Client: The target is a phosphoesterase from Bacillaceae, or possibly one domain of it, with this sequence: MPRVLIISDSHGLTKEVRALKDHYQDQVEQLIHCGDSELDYQDDAMKGYHRVAGNCDYDAEYPEEASFTVAGVNFFVAHGHMDNVKMSLTPITYRASERDANIICHGHSHLAAATKVGDQLVINPGSIRLPRGRREETYAILDWDEDGLYHVHFYQLNGNEVTDLAMTTRLD

The starting minibinder is: MTAKEIIKDFKEQHGDSPAAAMQFALQVMQAYMEEHGLEAADKYVDELMRQIDELYLYPERNQ

A model of the two together, with the target as the first chain:
């Protein structure tokens, strides 16, 4: 089963971002950082992540969005600060549709959630530093099978699962 | 009206429901954005959400 690591809104955390990469890089197909790392684009902790600029990132090397394919599934990554994600997921889903993406990864609100919108799965991994709406800092793991069944799981940095956030869905 | 005043007024009308407080914050953002634009509304709602968390998640800090 293909797997991806999704983190966001680390706000200056360096050791933790590196530790997640070191732990997961041999277990996942891709590493994704949805923005607001507040680290230089060339920081060693960020290398290997698909990474985008958030509203707190001033390094011009960060792209504003990323799109790519993982095991036949199309991904769209953007921080969400330009997409009004606190109000509505509709704008970011339209941008993702322009890239033929069914998996959307974003941050900005610090609100961990996995949400199905039509035939798209929208994932905010939450913040590994500054959770909002909950006490737990979080990151997400997405995996899927060949039959189009997707699983999203959320974890604290210590590896404990935040089970009430988990989601399983199909994208048809 | 400041974020503290808005939260105090909401709590007096609606009690201690974190879900209702968060929903109210989203309504405030919508109205604020329509008049002042996205960037101003985003900043305003960040402070409102921070105060909701302090009130409902960390009550020991409200002394």
């Amino acid at each position: 089963m293909p797997r991806v690591l999704i983190i966001s809104d680390s706000h200056g955390l360096t050791k933790e971002v590196r530790a997640l990469k070191d732990h997961y890089q041999d277990q996942v197909e891709q590493l994704i950082h949805c923005g607001d790392s507040e680290l230089d684009y060339q920081d060693d902790a960020m290398k290997g992540y698909h990474r985008v600029a958030g509203n707190c990132d001033y390094d011009a090397e960060y792209p504003e969005e990323a799109s790519f394919t993982v095991a036949g599934v199309n991904f769209f990554v953007a921080h969400g600060h330009m997409d009004n994600v606190k109000m509505s997921l509709t704008p970011i889903t339209y941008r993702a549709s322009e890239r033929d993406a069914n998996i959307i990864c974003h941050g900005h609100s610090h609100l961990a959630a996995a949400t199905k919108v039509g035939d798209q799965l929208v994932i905010n991994p939450g913040s590994i530093r500054l959770p909002r709406g909950r006490r737990e800092e979080t990151y997400a793991i997405l995996d899927w099978d060949e039959d189009g069944l997707y699983h999203v799981h959320f974890y604290q940095l210590n590896g404990n699962e935040v089970t009430d956030l988990a989601m399983t869905t199909r994208l048809d | 009206m400041t974020a503290k005043e808005i939260i105090k007024d909401f709590k007096e009308q609606h009690g201690d429901s974190p879900a209702a407080a968060m929903q109210f914050a989203l309504q405030v953002m919508q109205a604020y954005m329509e008049e002042h634009g996205l960037e101003a509304a985003d900043k305003y709602v960040d402070e409102l959400m921070r105060q909701i968390d302090e009130l409902y998640l960390y009550p020991e800090r409200n002394q």

Consultant: All the structures and changes in binding we discuss are computed, not measured.

Client: What does R50A do in the first round?

Consultant: It scores above the starting design and becomes the current lead. The binder's Arg50, in helix 3, has no lasting contact with the target, and alanine only grazes target Arg132. Elsewhere, binder Asp53 gains a salt bridge to Arg132, and binder Leu26 settles against target Met87. Removing a long, positive side chain plausibly makes it easier for the target's arginine to approach.

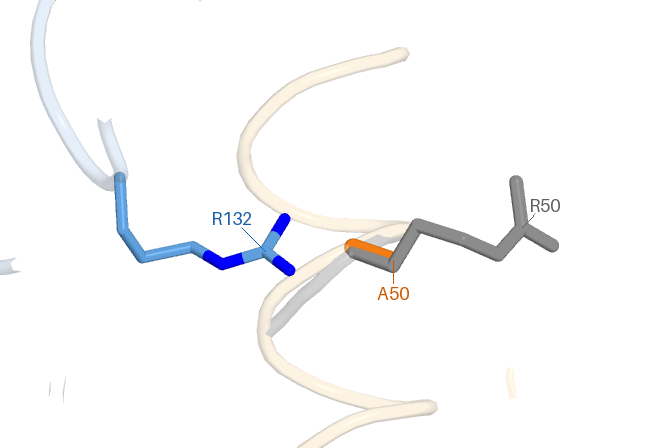
R50A beside target Arg132, with the old side chain in gray, the new one in orange and target residues in blue. In every panel, a dashed line is a polar contact in that particular model; some don't hold up in repeat predictions, and the text doesn't count them.

Client: How does D42H fare on that background?

Consultant: It is predicted to diminish binding sharply. Asp42, in the binder's helix 3, nestles against target Lys86 and His108, forming a salt bridge with the lysine and a hydrogen bond with the histidine. With His42, the binder cannot be placed reliably. A bulkier, mostly neutral ring is probably a poor substitute for a compact carboxylate here.

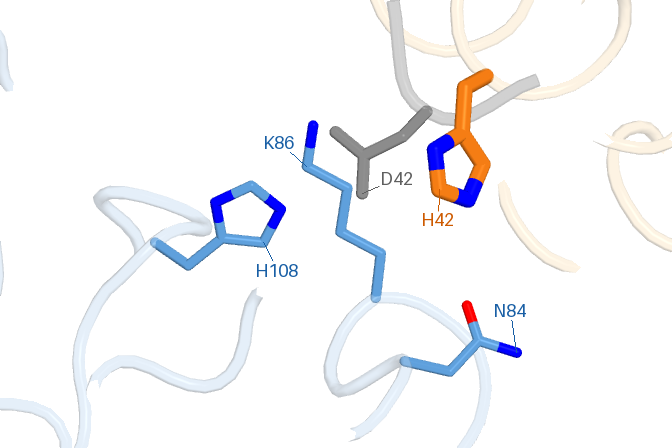
D42H with target Asn84, Lys86 and His108.

Client: And D46Q, one helical turn along?

Consultant: That scores far below the current lead. Binder Asp46 also forms a salt bridge to target Lys86, and the glutamine variant has no dependable bound position. Glutamine can hydrogen-bond, but it is longer and uncharged. Together with the previous round, this suggests that Lys86 favors acidic partners.

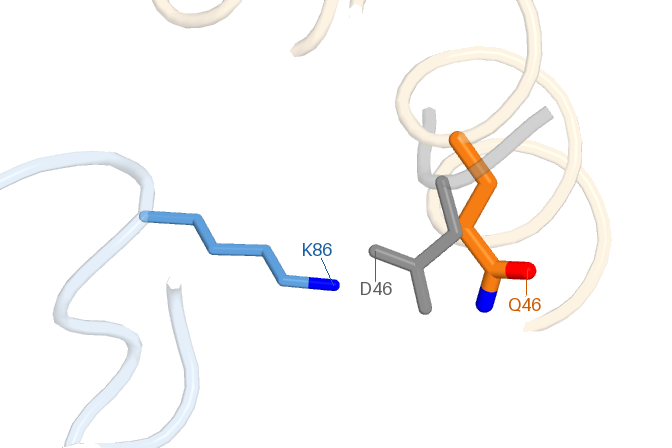
D46Q with target Lys86.

Client: What happens with L26I and Y58E together?

Consultant: The modelled interface deteriorates badly, leaving the binder's placement uncertain. In the lead, Leu26 in helix 2 touches target Met87, while Tyr58, in the loop after helix 3, lies against target Arg135. Isoleucine branches closer to the backbone, and glutamate gives up a broad aromatic surface, although its charge might seem to suit arginine. Either mutation could be responsible.

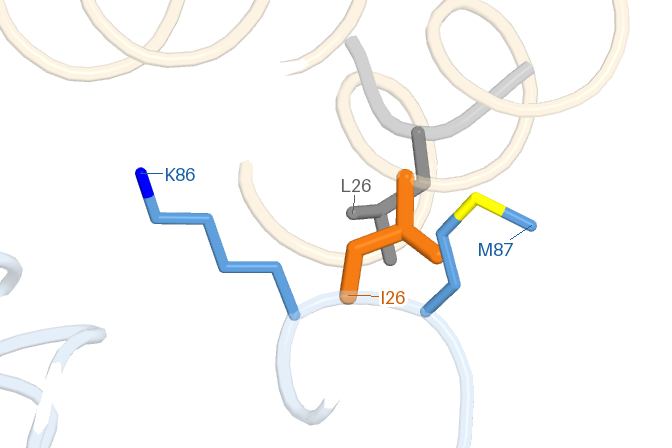
L26I with target Lys86 and Met87.

Client: What about L38A?

Consultant: It scores below the current lead. Leu38, in the binder's helix 3, rests against target Asn84, and alanine keeps no regular contact. The methyl group is probably too short to reach. Even a polar target residue can offer useful surface to a nonpolar side chain.

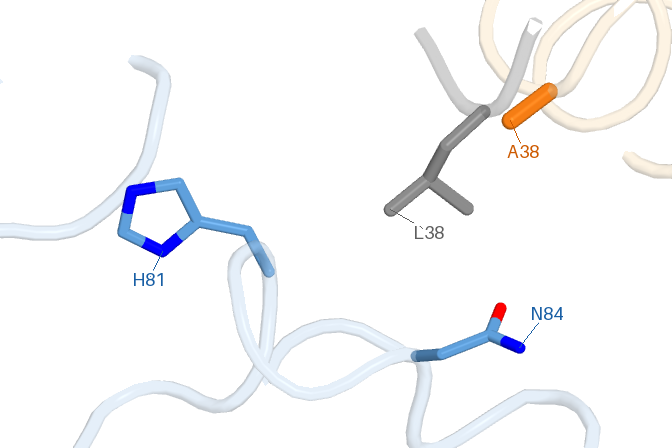
L38A with target His81 and Asn84.

Client: Suppose we combine L57K and Y58F?

Consultant: Predicted binding falls steeply. Binder Leu57, in helix 3, sits against target Gly133 and Arg134 and makes a backbone hydrogen bond to Arg135, the residue that binder Tyr58 touches. The variant yields no trustworthy arrangement. Lysine brings positive charge to an arginine-rich loop, and phenylalanine removes the tyrosine's hydroxyl, but their effects cannot be separated.

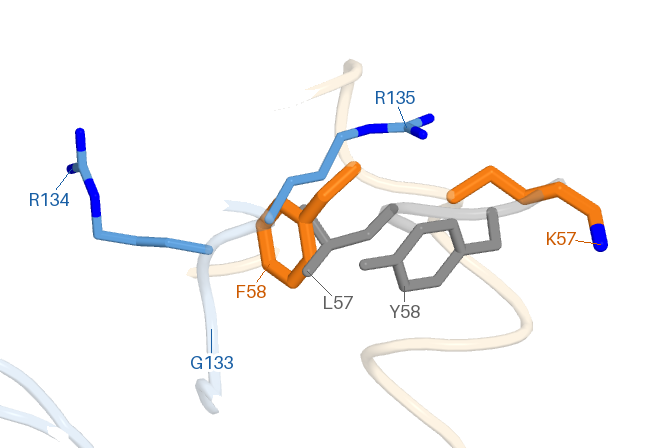
L57K and Y58F, laid onto the earlier design's pose, with target Gly133, Arg134 and Arg135.

Client: How does E60H compare?

Consultant: The modelled interface deteriorates. Glu60, in the binder's terminal loop, forms a salt bridge with target Arg135, whereas histidine makes no persistent contact. Losing the negative charge is the likely cost, so even this tail seems to contribute.

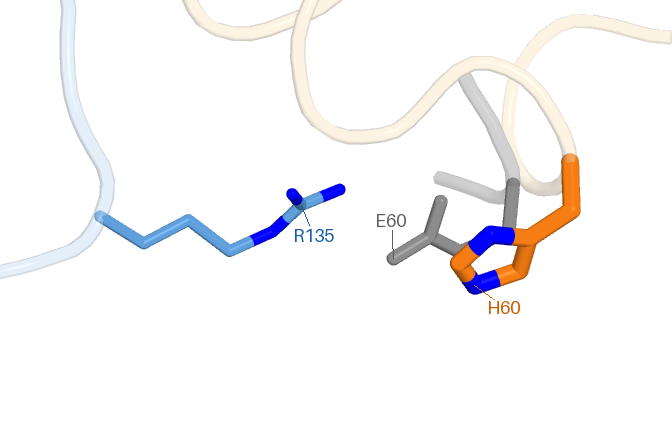
E60H with target Arg135.

Client: What does L57E do?

Consultant: It scores far below the lead, with no reliable docking to replace the leucine's contacts along target Gly133, Arg134 and Arg135. Nearby arginines evidently do not make every position suitable for an acid. I infer that binder position 57 depends on a close nonpolar fit, which may also hold its backbone in place for the hydrogen bond.

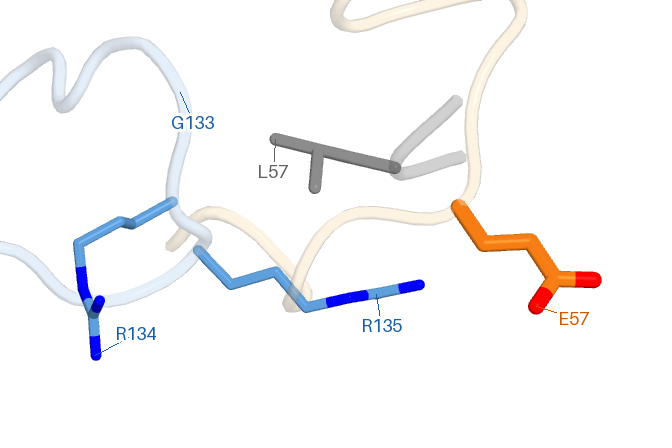
L57E, laid onto the earlier design's pose, with target Gly133, Arg134 and Arg135.

Client: And D53E, which keeps the charge?

Consultant: This mutation is predicted to diminish binding. Asp53, in the binder's helix 3, lies against target Arg132, forms a salt bridge with it and hydrogen-bonds to the backbone of Gly133. With glutamate, the bound arrangement becomes doubtful. The extra methylene may carry the carboxylate past the spot where it can serve both partners.

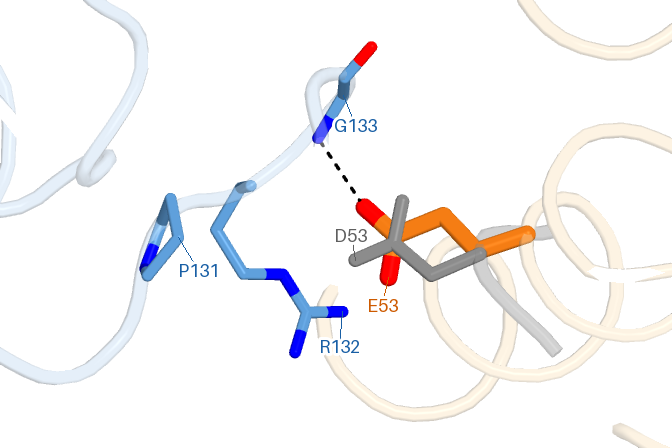
D53E with target Pro131, Arg132 and Gly133.

Client: What comes of L57F with E60D?

Consultant: The pair scores far below the current lead, and no convincing complex emerges. Phenylalanine may be too bulky where binder Leu57 meets target Gly133 and Arg134, while aspartate may be too short to reproduce Glu60's salt bridge to target Arg135. Neither mutation is tested alone, so both explanations are tentative.

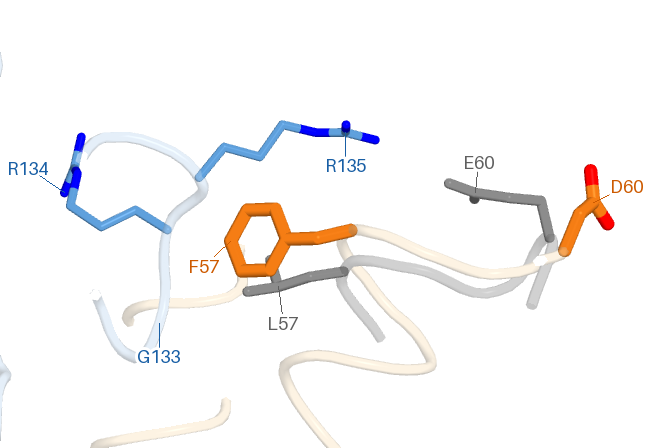
L57F and E60D with target Gly133, Arg134 and Arg135.

Client: How about M22F and V28R in helix 2?

Consultant: The modelled interface improves, and both mutations carry forward into the new lead. Neither original residue consistently touches the target. Phe22 now rests against target Gly133, while Arg28 still makes no lasting contact. Binder Asp46 also picks up a salt bridge to target Arg132. Glycine leaves its backbone exposed, which could suit a flat ring, but the gain belongs to the pair and cannot be assigned to Phe22.

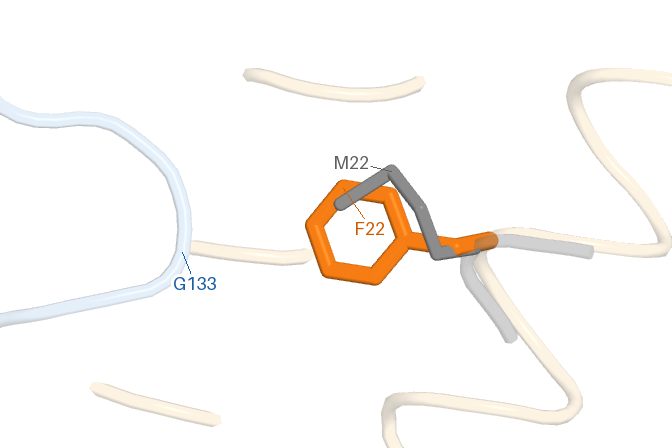
M22F with target Gly133.

Client: What does P18L do on top of those?

Consultant: It is predicted to boost binding, making this the current lead. Pro18, in the binder's helix 2, does not engage the target, but leucine reaches target Gly133. Binder Phe22 now touches target Arg132 as well. The two side chains, a turn apart, appear to form a nonpolar cover over this loop.

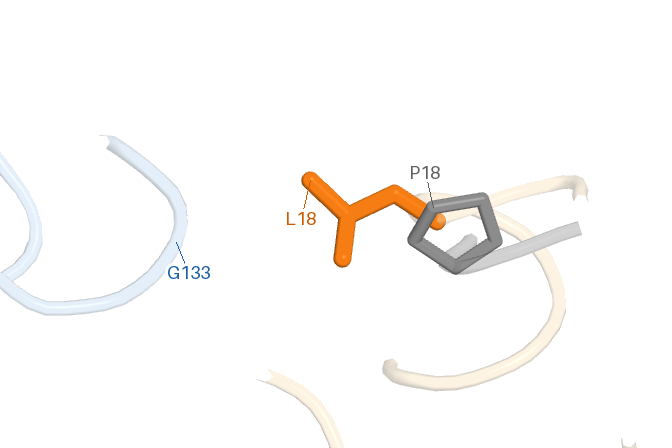
P18L with target Gly133.

Client: Where does L26F land?

Consultant: Below the current lead. Binder Leu26 touches target Met87, whereas phenylalanine meets Lys86 and Leu111 instead. Binder Phe22 also reaches Leu111, and binder Met29 and Met49 reach Lys86, but the salt bridge from binder Asp46 to target Arg132 disappears. The larger ring may shift the fit, with the added contacts failing to repay what is lost.

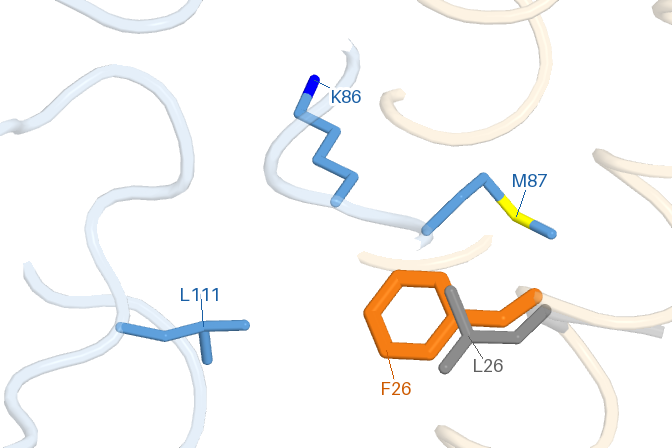
L26F with target Lys86, Met87 and Leu111.

Client: And D16N?

Consultant: Predicted binding is essentially unchanged, so the lead stays. Position 16 lies in a binder loop, and neither aspartate nor asparagine engages the target there. Its charge seems to matter little.

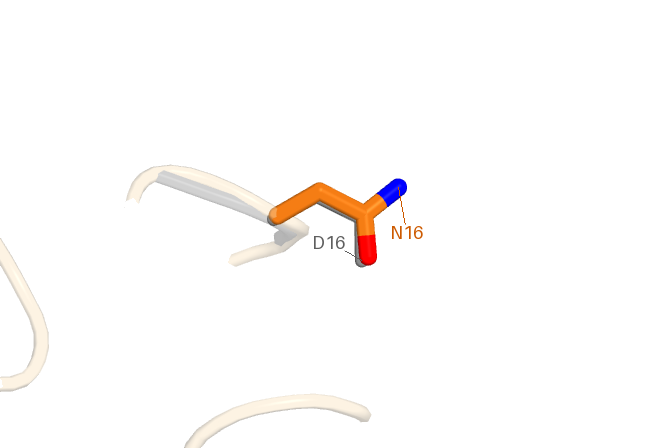
D16N, with no target residue close enough to be drawn.

Client: What is the result of M29F with E60Q?

Consultant: The modelled interface deteriorates. In helix 2, Phe29 keeps the methionine's contact with target Met87 and adds Lys86. Binder Val45 also reaches Lys86, while binder Asp42 loses its snug fit against that lysine. Gln60 gives up the salt bridge to target Arg135. That echoes E60H, although the rearrangement around Lys86 could contribute too.

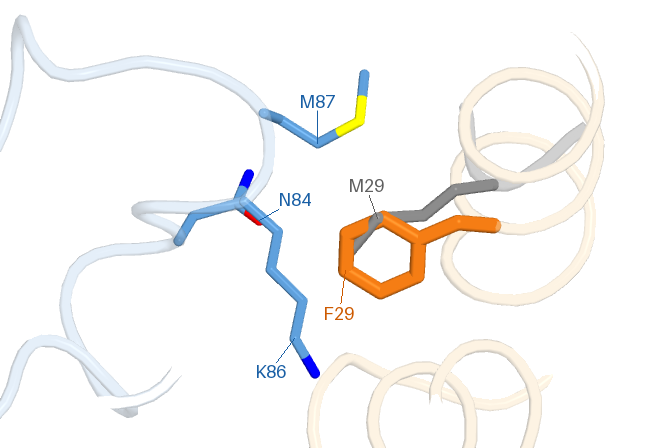
M29F with target Asn84, Lys86 and Met87.

Client: What if L26F comes with L38M?

Consultant: The combination scores below the current lead. Binder Met38 preserves the leucine's contact with target Asn84, and Phe26 again trades target Met87 for Lys86 and Leu111. Binder Phe22, Met29 and Met33 gain contacts with Leu111, Lys86 and Met87, respectively. However, binder Asp46 again loses its bridge to target Arg132, and Asp42 fits less closely against target His108. Methionine does not rescue L26F, and its effect alone is unknown.

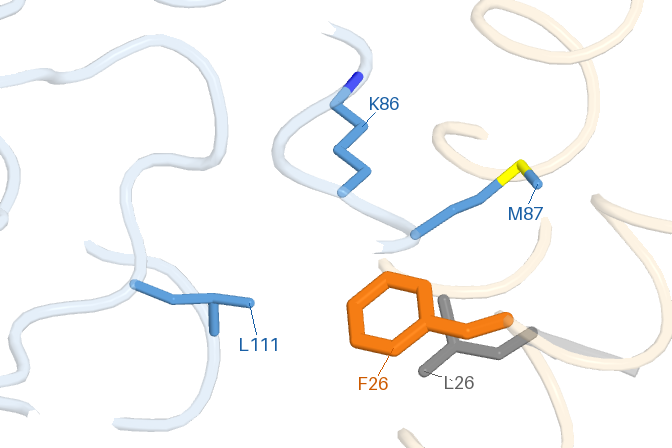
L26F with target Lys86, Met87 and Leu111.

Client: Which design is best overall?

Consultant: The one carrying P18L, M22F, V28R and R50A. It scores far above the start, and its interface is predicted with confidence. Its sequence is: MTAKEIIKDFKEQHGDSLAAAFQFALQRMQAYMEEHGLEAADKYVDELMAQIDELYLYPERNQ

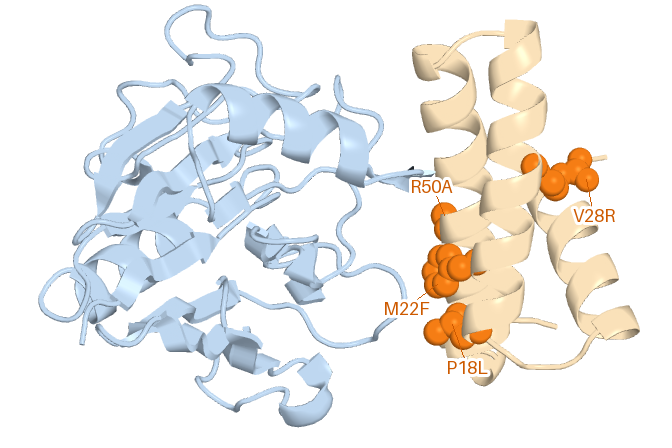
The whole final complex, with the target in pale blue, the binder in pale orange and side chains that differ from the start as orange spheres.

Client: So what does this target want from a binder?

Consultant: The predictions favor well-placed acids facing its basic residues. On the binder, Asp42 pairs with target Lys86 and His108, Asp46 with Lys86 and Arg132, Asp53 with Arg132 and the Gly133 backbone, and Glu60 with Arg135. Length appears to matter as well as charge, particularly at position 53.

Around those, they favor fitted, largely nonpolar side chains. Binder Leu18, Phe22 and Leu57 cover target Gly133 and its neighbors, Met49 meets Arg132, and Tyr58 lies against Arg135. Binder Leu26, Met29 and the polar Gln30 meet target Met87, while Leu38 reaches Asn84.

They disfavor neutralizing the interface acids, shrinking Leu38, putting phenylalanine at 26 or placing a charge at 57, and they prefer alanine to arginine at 50. Added bulk looks useful where it reaches uncovered target surface while leaving the salt bridges intact.